Client: The target is an RNA polymerase sigma factor 70 region 4 type 2 domain-containing protein from Sphingobium: MTHDPHAAARQRYRAALAGLPAIPRIVFLLHSLDCLNYEQIAFRIGEDVGAVERHFATALKHLVREIDGPSQ

The starting binder is a nanobody, numbered sequentially: EVQLLESGGGLVQPGGSLRLSCAASGFTSEYELMYWVRQAPGKGPEWVSTISVRGGTIYYADSVKGRFTISRDNSKNTLYLQMNSLRAEDTAVYYCAKLILIGRYNAPHYRGQGTLVTVSS

Co-folded model of the target and the binder:
């Protein structure tokens, strides 16, 4: 039986991502994966750059808590 | 294999300063986020600061904003955290970490062994 050595890490990341509120999750992905800058994201979601920064910070705080925290 | 090695921790008085370094080796990506996370004794991990691979996008937790500065030297593959105006509540083990987004649901995570910062009179 073959194991994927990254399966547990992928599941933790996926669960953490799914646990985010919709807007912080969208902002995190648009910036980190789609490589949009904050002005582009702000335009797309109809909010100012400061709000986009706060959404990204919300996402990071949550992801760190879930990925770097106690595992069950 | 990605490896991260923190240094620069120590004992400092309140109001003092320290500069942490994180030497990174192994795989790198333009989709990586490097960040500092700290863990005080008996507490859960707390996100401190994040920088993108290009160093143009920087984020700080409210608890450190205005006092800490994150930076990256891409030529040396090294992440820094300049900590000023240190307080007792900044006492923690500080870890350097990397998250590499390969896909929406695939983001390998790496963390160093940590460096201890103690802020005490």
């Amino acid at each position: 039986m073959t194991h994927d050595p990254h399966a547990a890490a992928r599941q933790r990341y996926r669960a953490a991502l799914a646990g985010l509120p919709a807007i912080p999750r969208i902002v995190f992905l648009l910036h980190s994966l789609d490589c949009l800058n904050y002005e582009q994201i702000a335009f797309r979601i109809g909010e100012d750059v400061g709000a986009v920064e706060r959404h990204f910070a919300t996402a990071l705080k949550h992801l760190v808590r879930e990925i770097d925290g106690p595992s069950q | 294999e990605v490896q991260l090695l923190e240094s620069g921790g120590g004992l400092v008085q309140p109001g003092g300063s320290l500069r942490l370094s994180c030497a990174a080796s192994g795989f790198t990506s333009e989709y990586e986020l490097m960040y500092w996370v700290r863990q005080a004794p008996g507490k859960g991990p707390e996100w401190v600061s994040t920088i993108s691979v290009r160093g143009g996008t920087i984020y700080y937790a409210d608890s450190v904003k205005g006092r800490f500065t994150i930076s990256r030297d891409n030529s040396k593959n090294t992440l820094y955290l300049q900590m000023n105006s240190l307080r007792a509540e900044d006492t923690a083990v500080y870890y350097c970490a990397k998250l590499i987004l390969i896909g929406r649901y695939n983001a390998p995570h790496y963390r160093g062994q940590g460096t201890l910062v103690t802020v005490s009179s």

Consultant: All structures and outcomes here are computed predictions, with no binding measurements behind them.

Client: What does N to D at position 106 do? This CDR3 asparagine rests against target R10.

Consultant: It is predicted to be neutral, so the starting design remains the incumbent, our best so far. The aspartate forms a salt bridge with R10, but the cost of drawing both charges out of water may offset their attraction.

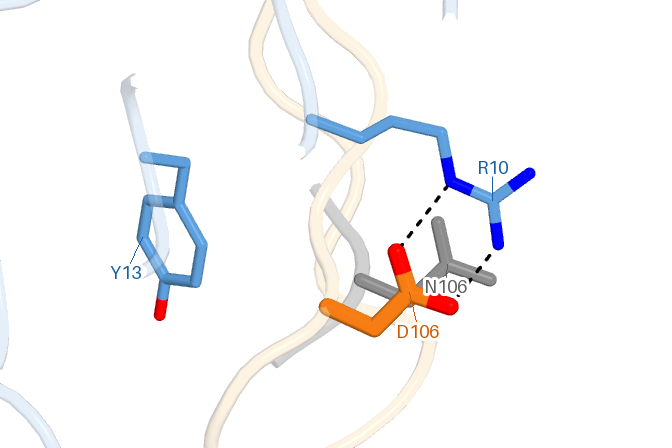
N to D at position 106, with the old side chain gray, the new one orange, and target R10 and Y13 blue. These views use one predicted model apiece and draw its polar contacts as dashes; the text counts only contacts that most of the models share.

Client: And P to L at position 108? That CDR3 proline makes no consistent contact with the target.

Consultant: The variant ranks higher and becomes the incumbent. Leucine reaches target H6, and binder L101 gains contact with target Y13. The added packing may help, as may freeing the backbone from proline's ring.

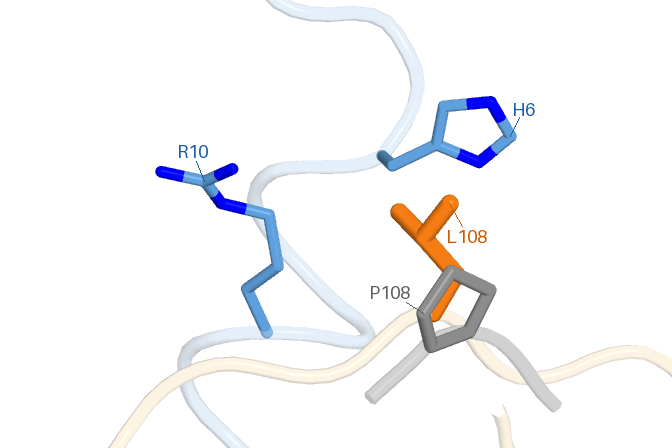
P to L at position 108, beside target H6 and R10.

Client: What about L to Y at position 108, where leucine now meets target H6?

Consultant: The ranking hardly moves, and leucine stays. Tyrosine also lies against H6, so an aromatic ring seems to offer nothing extra.

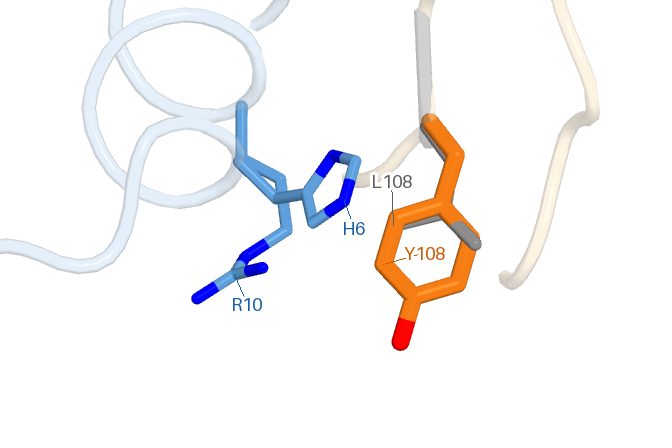
L to Y at position 108, with target H6 and R10.

Client: Suppose I to L at position 102 comes together with N to D at position 106. In CDR3, the isoleucine grazes target R10, while the asparagine touches it and hydrogen-bonds to it.

Consultant: The predicted effect is positive, and both changes carry forward. Leucine still only grazes R10, while aspartate forms the salt bridge. Binder V37 gains contact with target D68, though binder L33 and T50 lose target F28 and L60, respectively. Aspartate alone is neutral in the starting design and the leucine has no separate test, so neither can take the credit.

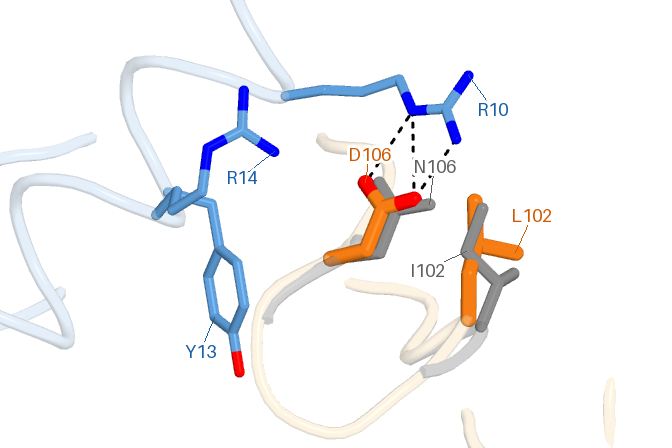
I to L at position 102 and N to D at position 106, near target R10, Y13 and R14.

Client: How does L to Y at position 102 fare, given that leucine only brushes target R10?

Consultant: It is predicted to weaken binding, so leucine is kept. Tyrosine engages R10 no more closely. Binder Y31, L33 and T50 actually gain packing elsewhere, so the contacts don't explain the decline.

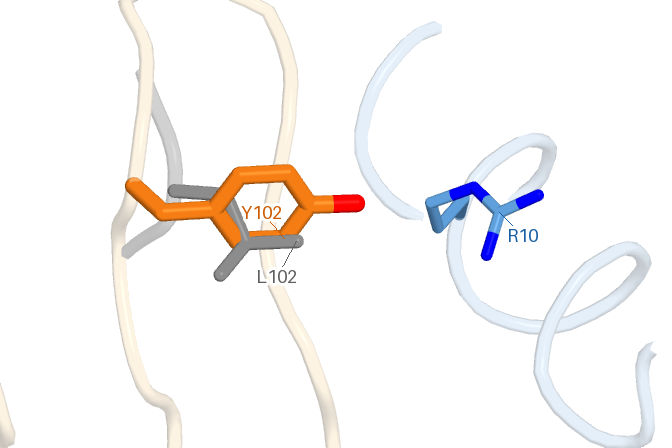
L to Y at position 102, near target R10.

Client: What happens with A to Y at position 107? This CDR3 alanine sits against target Y13.

Consultant: The variant is far less likely to bind, by the model, and the incumbent stands. No reliable bound arrangement emerges, so there are no new contacts to describe. Alanine probably occupies a space too tight for a large ring.

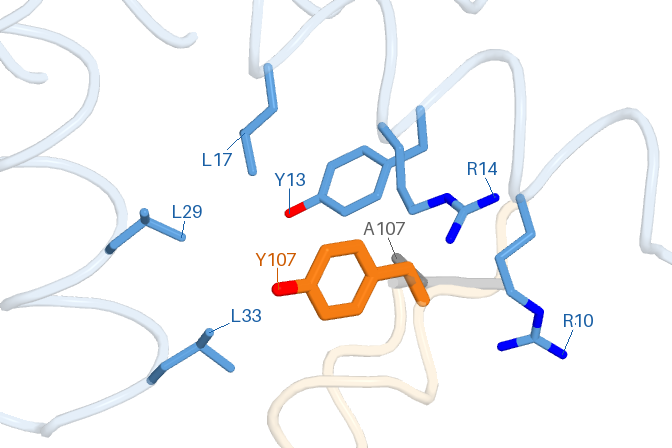
A to Y at position 107, among target R10, Y13, R14, L17, L29 and L33.

Client: In CDR2, what about Y to D at position 59? The tyrosine hydrogen-bonds to target H31 and lies against H31, Y38, F56 and L60.

Consultant: That is predicted to be beneficial, giving a new incumbent. Aspartate hydrogen-bonds to target Y38 and still touches Y38 and F56, although it sits near the like charge of target E53. Binder Y31, L33 and T57 gain contact with target C35, F28 and Y38, respectively. The shorter side chain may let neighboring residues settle closer, outweighing the repulsion.

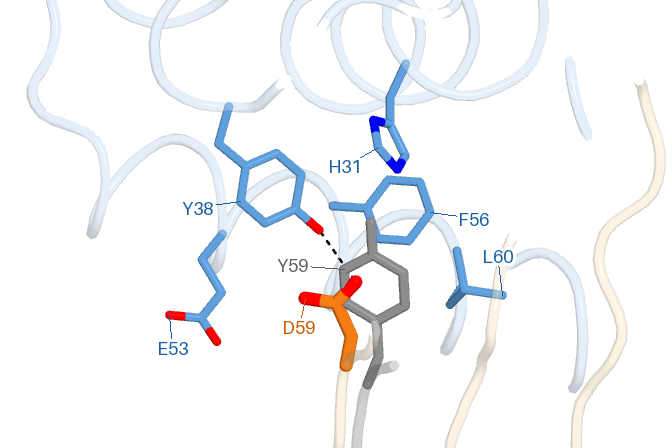
Y to D at position 59, with target H31, Y38, E53, F56 and L60.

Client: And A to L at position 97, at the base of CDR3? The alanine scarcely reaches target D68.

Consultant: This variant ranks lower and is set aside. Leucine does contact D68, but binder V37 loses its contact there, and binder T57 and D59 lose their packing against target Y38. Hydrophobic bulk beside a carboxylate is probably a poor trade, and it may shift the binder's seating.

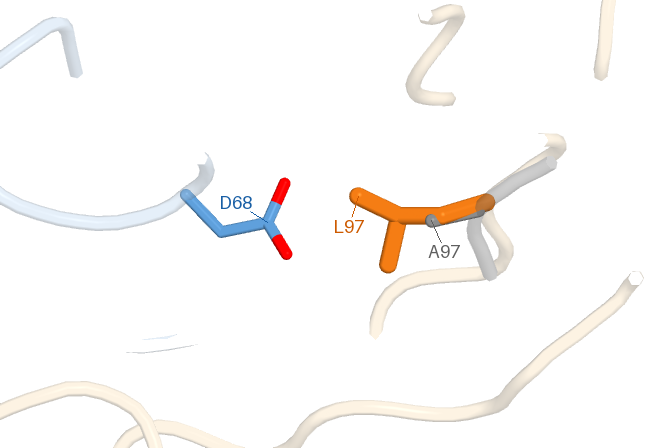
A to L at position 97, beside target D68.

Client: What of V's shorter side chain, in L to V at position 101? This CDR3 leucine nestles against target F28, S32 and L33.

Consultant: The predicted effect is negative, so leucine remains. Valine touches the same residues, but binder E1 loses a hydrogen bond to target H6, and binder Y31 and D59 lose target L33 and F56, while binder T50 gains target L60. Valine may fill this largely hydrophobic patch less well, forcing adjustments elsewhere.

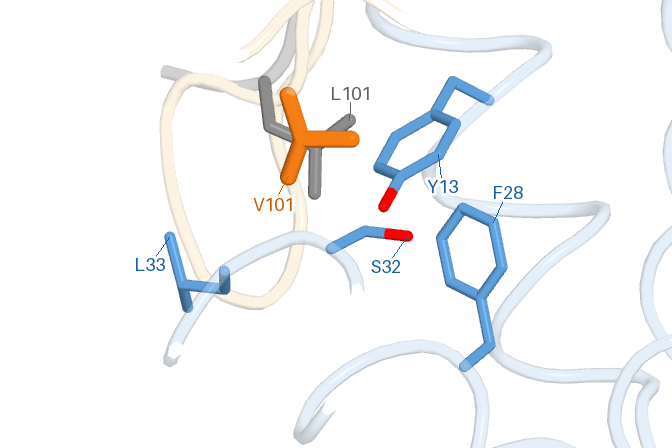
L to V at position 101, among target Y13, F28, S32 and L33.

Client: How about R to P at position 104? The CDR3 arginine only skims target Y13, L17, L29 and L33.

Consultant: It ranks about level with the incumbent, which keeps its arginine. Proline contacts target L33 and its backbone hydrogen-bonds to target Y13. Binder Y105 also gains packing against target A18 and a hydrogen bond to target R25. The arginine side chain appears dispensable, yet the added contacts bring no clear advantage.

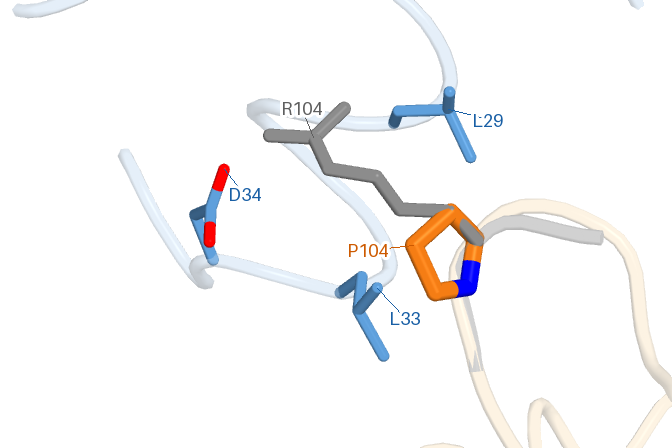
R to P at position 104, near target L29, L33 and D34.

Client: In CDR1, consider Y to H at position 35. Tyrosine leans on target V64 and D68 and hydrogen-bonds to D68.

Consultant: The change is predicted to be deleterious and is dropped. Histidine makes only glancing contact with target L60, and binder P45 loses target V64. The smaller ring probably cannot span the distance to D68 while covering V64.

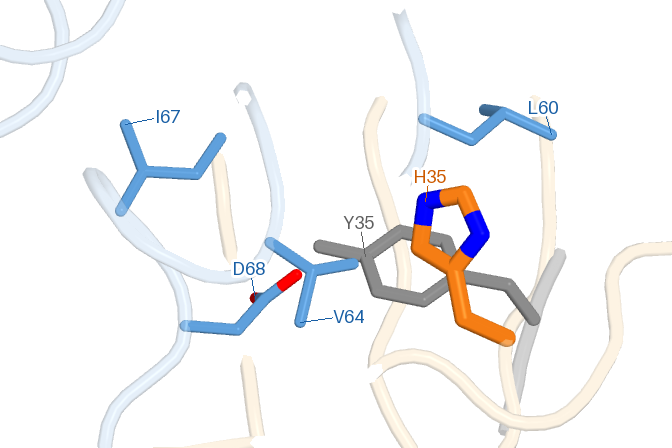
Y to H at position 35, with target L60, V64, I67 and D68.

Client: What if G to A at position 55 accompanies L to Q at position 108? The CDR2 glycine brushes target H31, and the leucine contacts target H6 and R10.

Consultant: Together they are predicted to be neutral, and neither is adopted. Alanine rests against H31, while glutamine keeps H6 but loses R10. Elsewhere, binder E1, L33 and T57 lose contacts and T50 gains packing. The changes could be offsetting each other, or each could matter little.

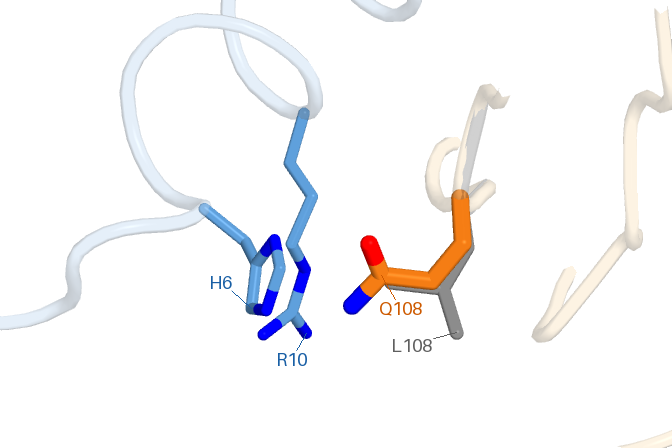
L to Q at position 108, beside target H6 and R10.

Client: And M to E at position 34? This CDR1 methionine has no lasting contact with the target.

Consultant: Predicted binding is essentially unchanged, so methionine stays. Glutamate finds no steady partner either, which suggests that this side chain points away from the interface.

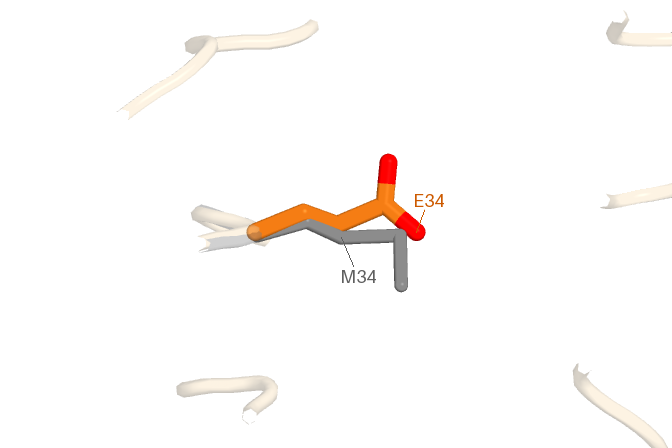
M to E at position 34, with no target residue near enough to draw.

Client: What does D to Y at position 106 do, where aspartate has its salt bridge to target R10?

Consultant: It is predicted to weaken binding greatly, and aspartate is retained. Tyrosine lies against R10 without pairing charges, and binder T50 gains target L60. Since uncharged asparagine does about as well as aspartate in the starting design, the lost charge is unlikely to be the whole story. The ring's bulk probably matters too.

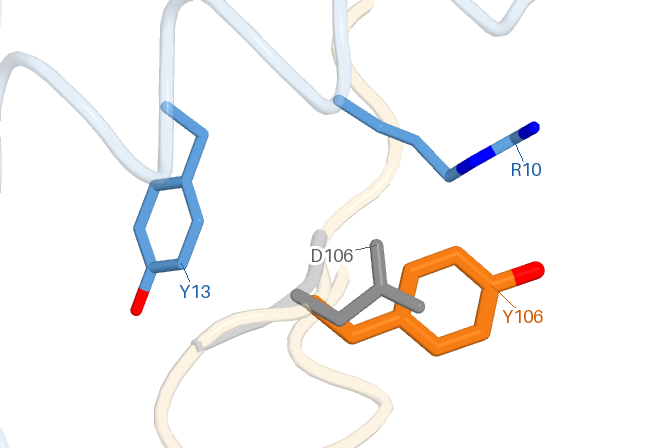
D to Y at position 106, near target R10 and Y13.

Client: How about Y to E at position 35, replacing the tyrosine that covers target V64 and hydrogen-bonds to target D68?

Consultant: By the model, this variant is less likely to bind, so the incumbent holds. Glutamate loses those contacts and puts a negative charge near D68, while binder D59 loses packing against target Y38. Repulsion probably contributes, though histidine's result suggests that losing tyrosine's fit is costly in itself.

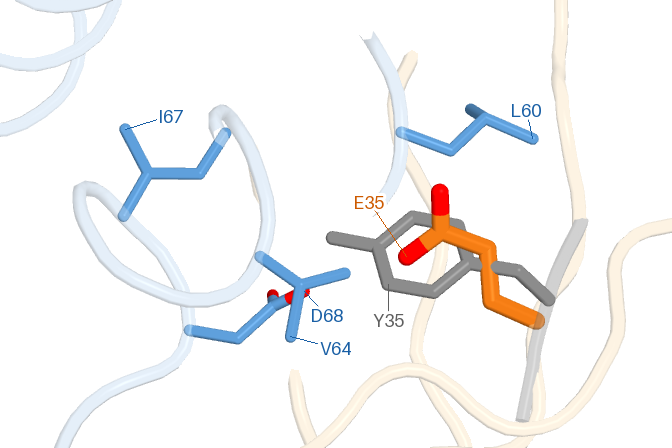
Y to E at position 35, with target L60, V64, I67 and D68.

Client: And G to L at position 55, where glycine just grazes target H31?

Consultant: This is predicted to strengthen binding, and the variant becomes the incumbent. Leucine settles against C35 and L36 in a target loop. It likely buries hydrophobic surface beyond the reach of glycine or alanine.

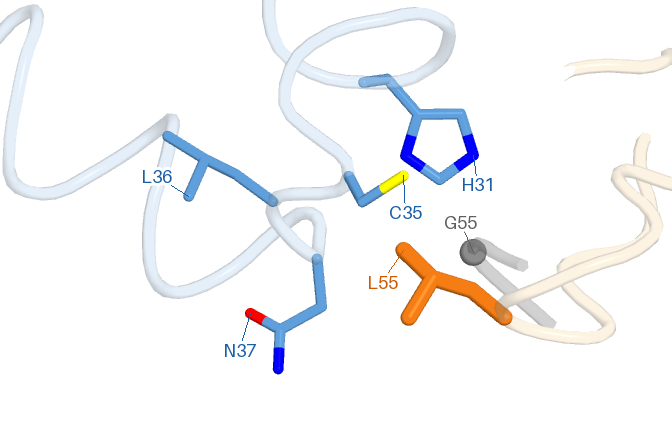
G to L at position 55, beside target H31, C35, L36 and N37.

Client: Which design comes out best overall?

Consultant: That incumbent, which ranks far higher than the start and has a confidently predicted interface. It carries G to L at position 55, Y to D at position 59, I to L at position 102, N to D at position 106 and P to L at position 108.

Its sequence is: EVQLLESGGGLVQPGGSLRLSCAASGFTSEYELMYWVRQAPGKGPEWVSTISVRLGTIDYADSVKGRFTISRDNSKNTLYLQMNSLRAEDTAVYYCAKLILLGRYDALHYRGQGTLVTVSS

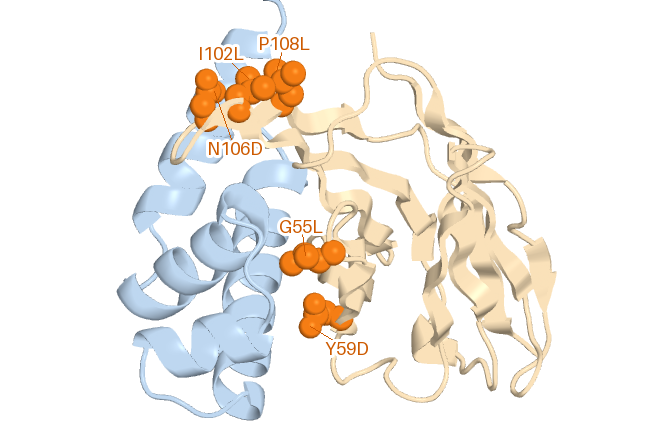
The whole final complex, with the target pale blue, the binder pale orange and side chains that differ from the start as orange spheres.

Client: So what does this target want from a binder?

Consultant: In CDR3, the predictions favor leucine at 101 against target F28, S32 and L33, a small residue at 107 against target Y13, and a compact polar residue at 106 facing target R10. Leucine at 102 is favored alongside aspartate at 106, and either leucine or tyrosine at 108 serves against target H6.

Elsewhere, they favor tyrosine at 35 reaching target V64 and D68, leucine at 55 covering target C35 and L36, and the short, polar aspartate at 59 beside target Y38. Binder framework residues V37, P45 and W47 also line the target from A57 to G69, though no variant tests them.

The predictions argue against tyrosine at 106 or 107 above all, and also against tyrosine at 102, leucine at 97, valine at 101, and histidine or glutamate at 35. An added contact alone is no promise of better predicted binding, because the side chain must also suit the space and its neighbors.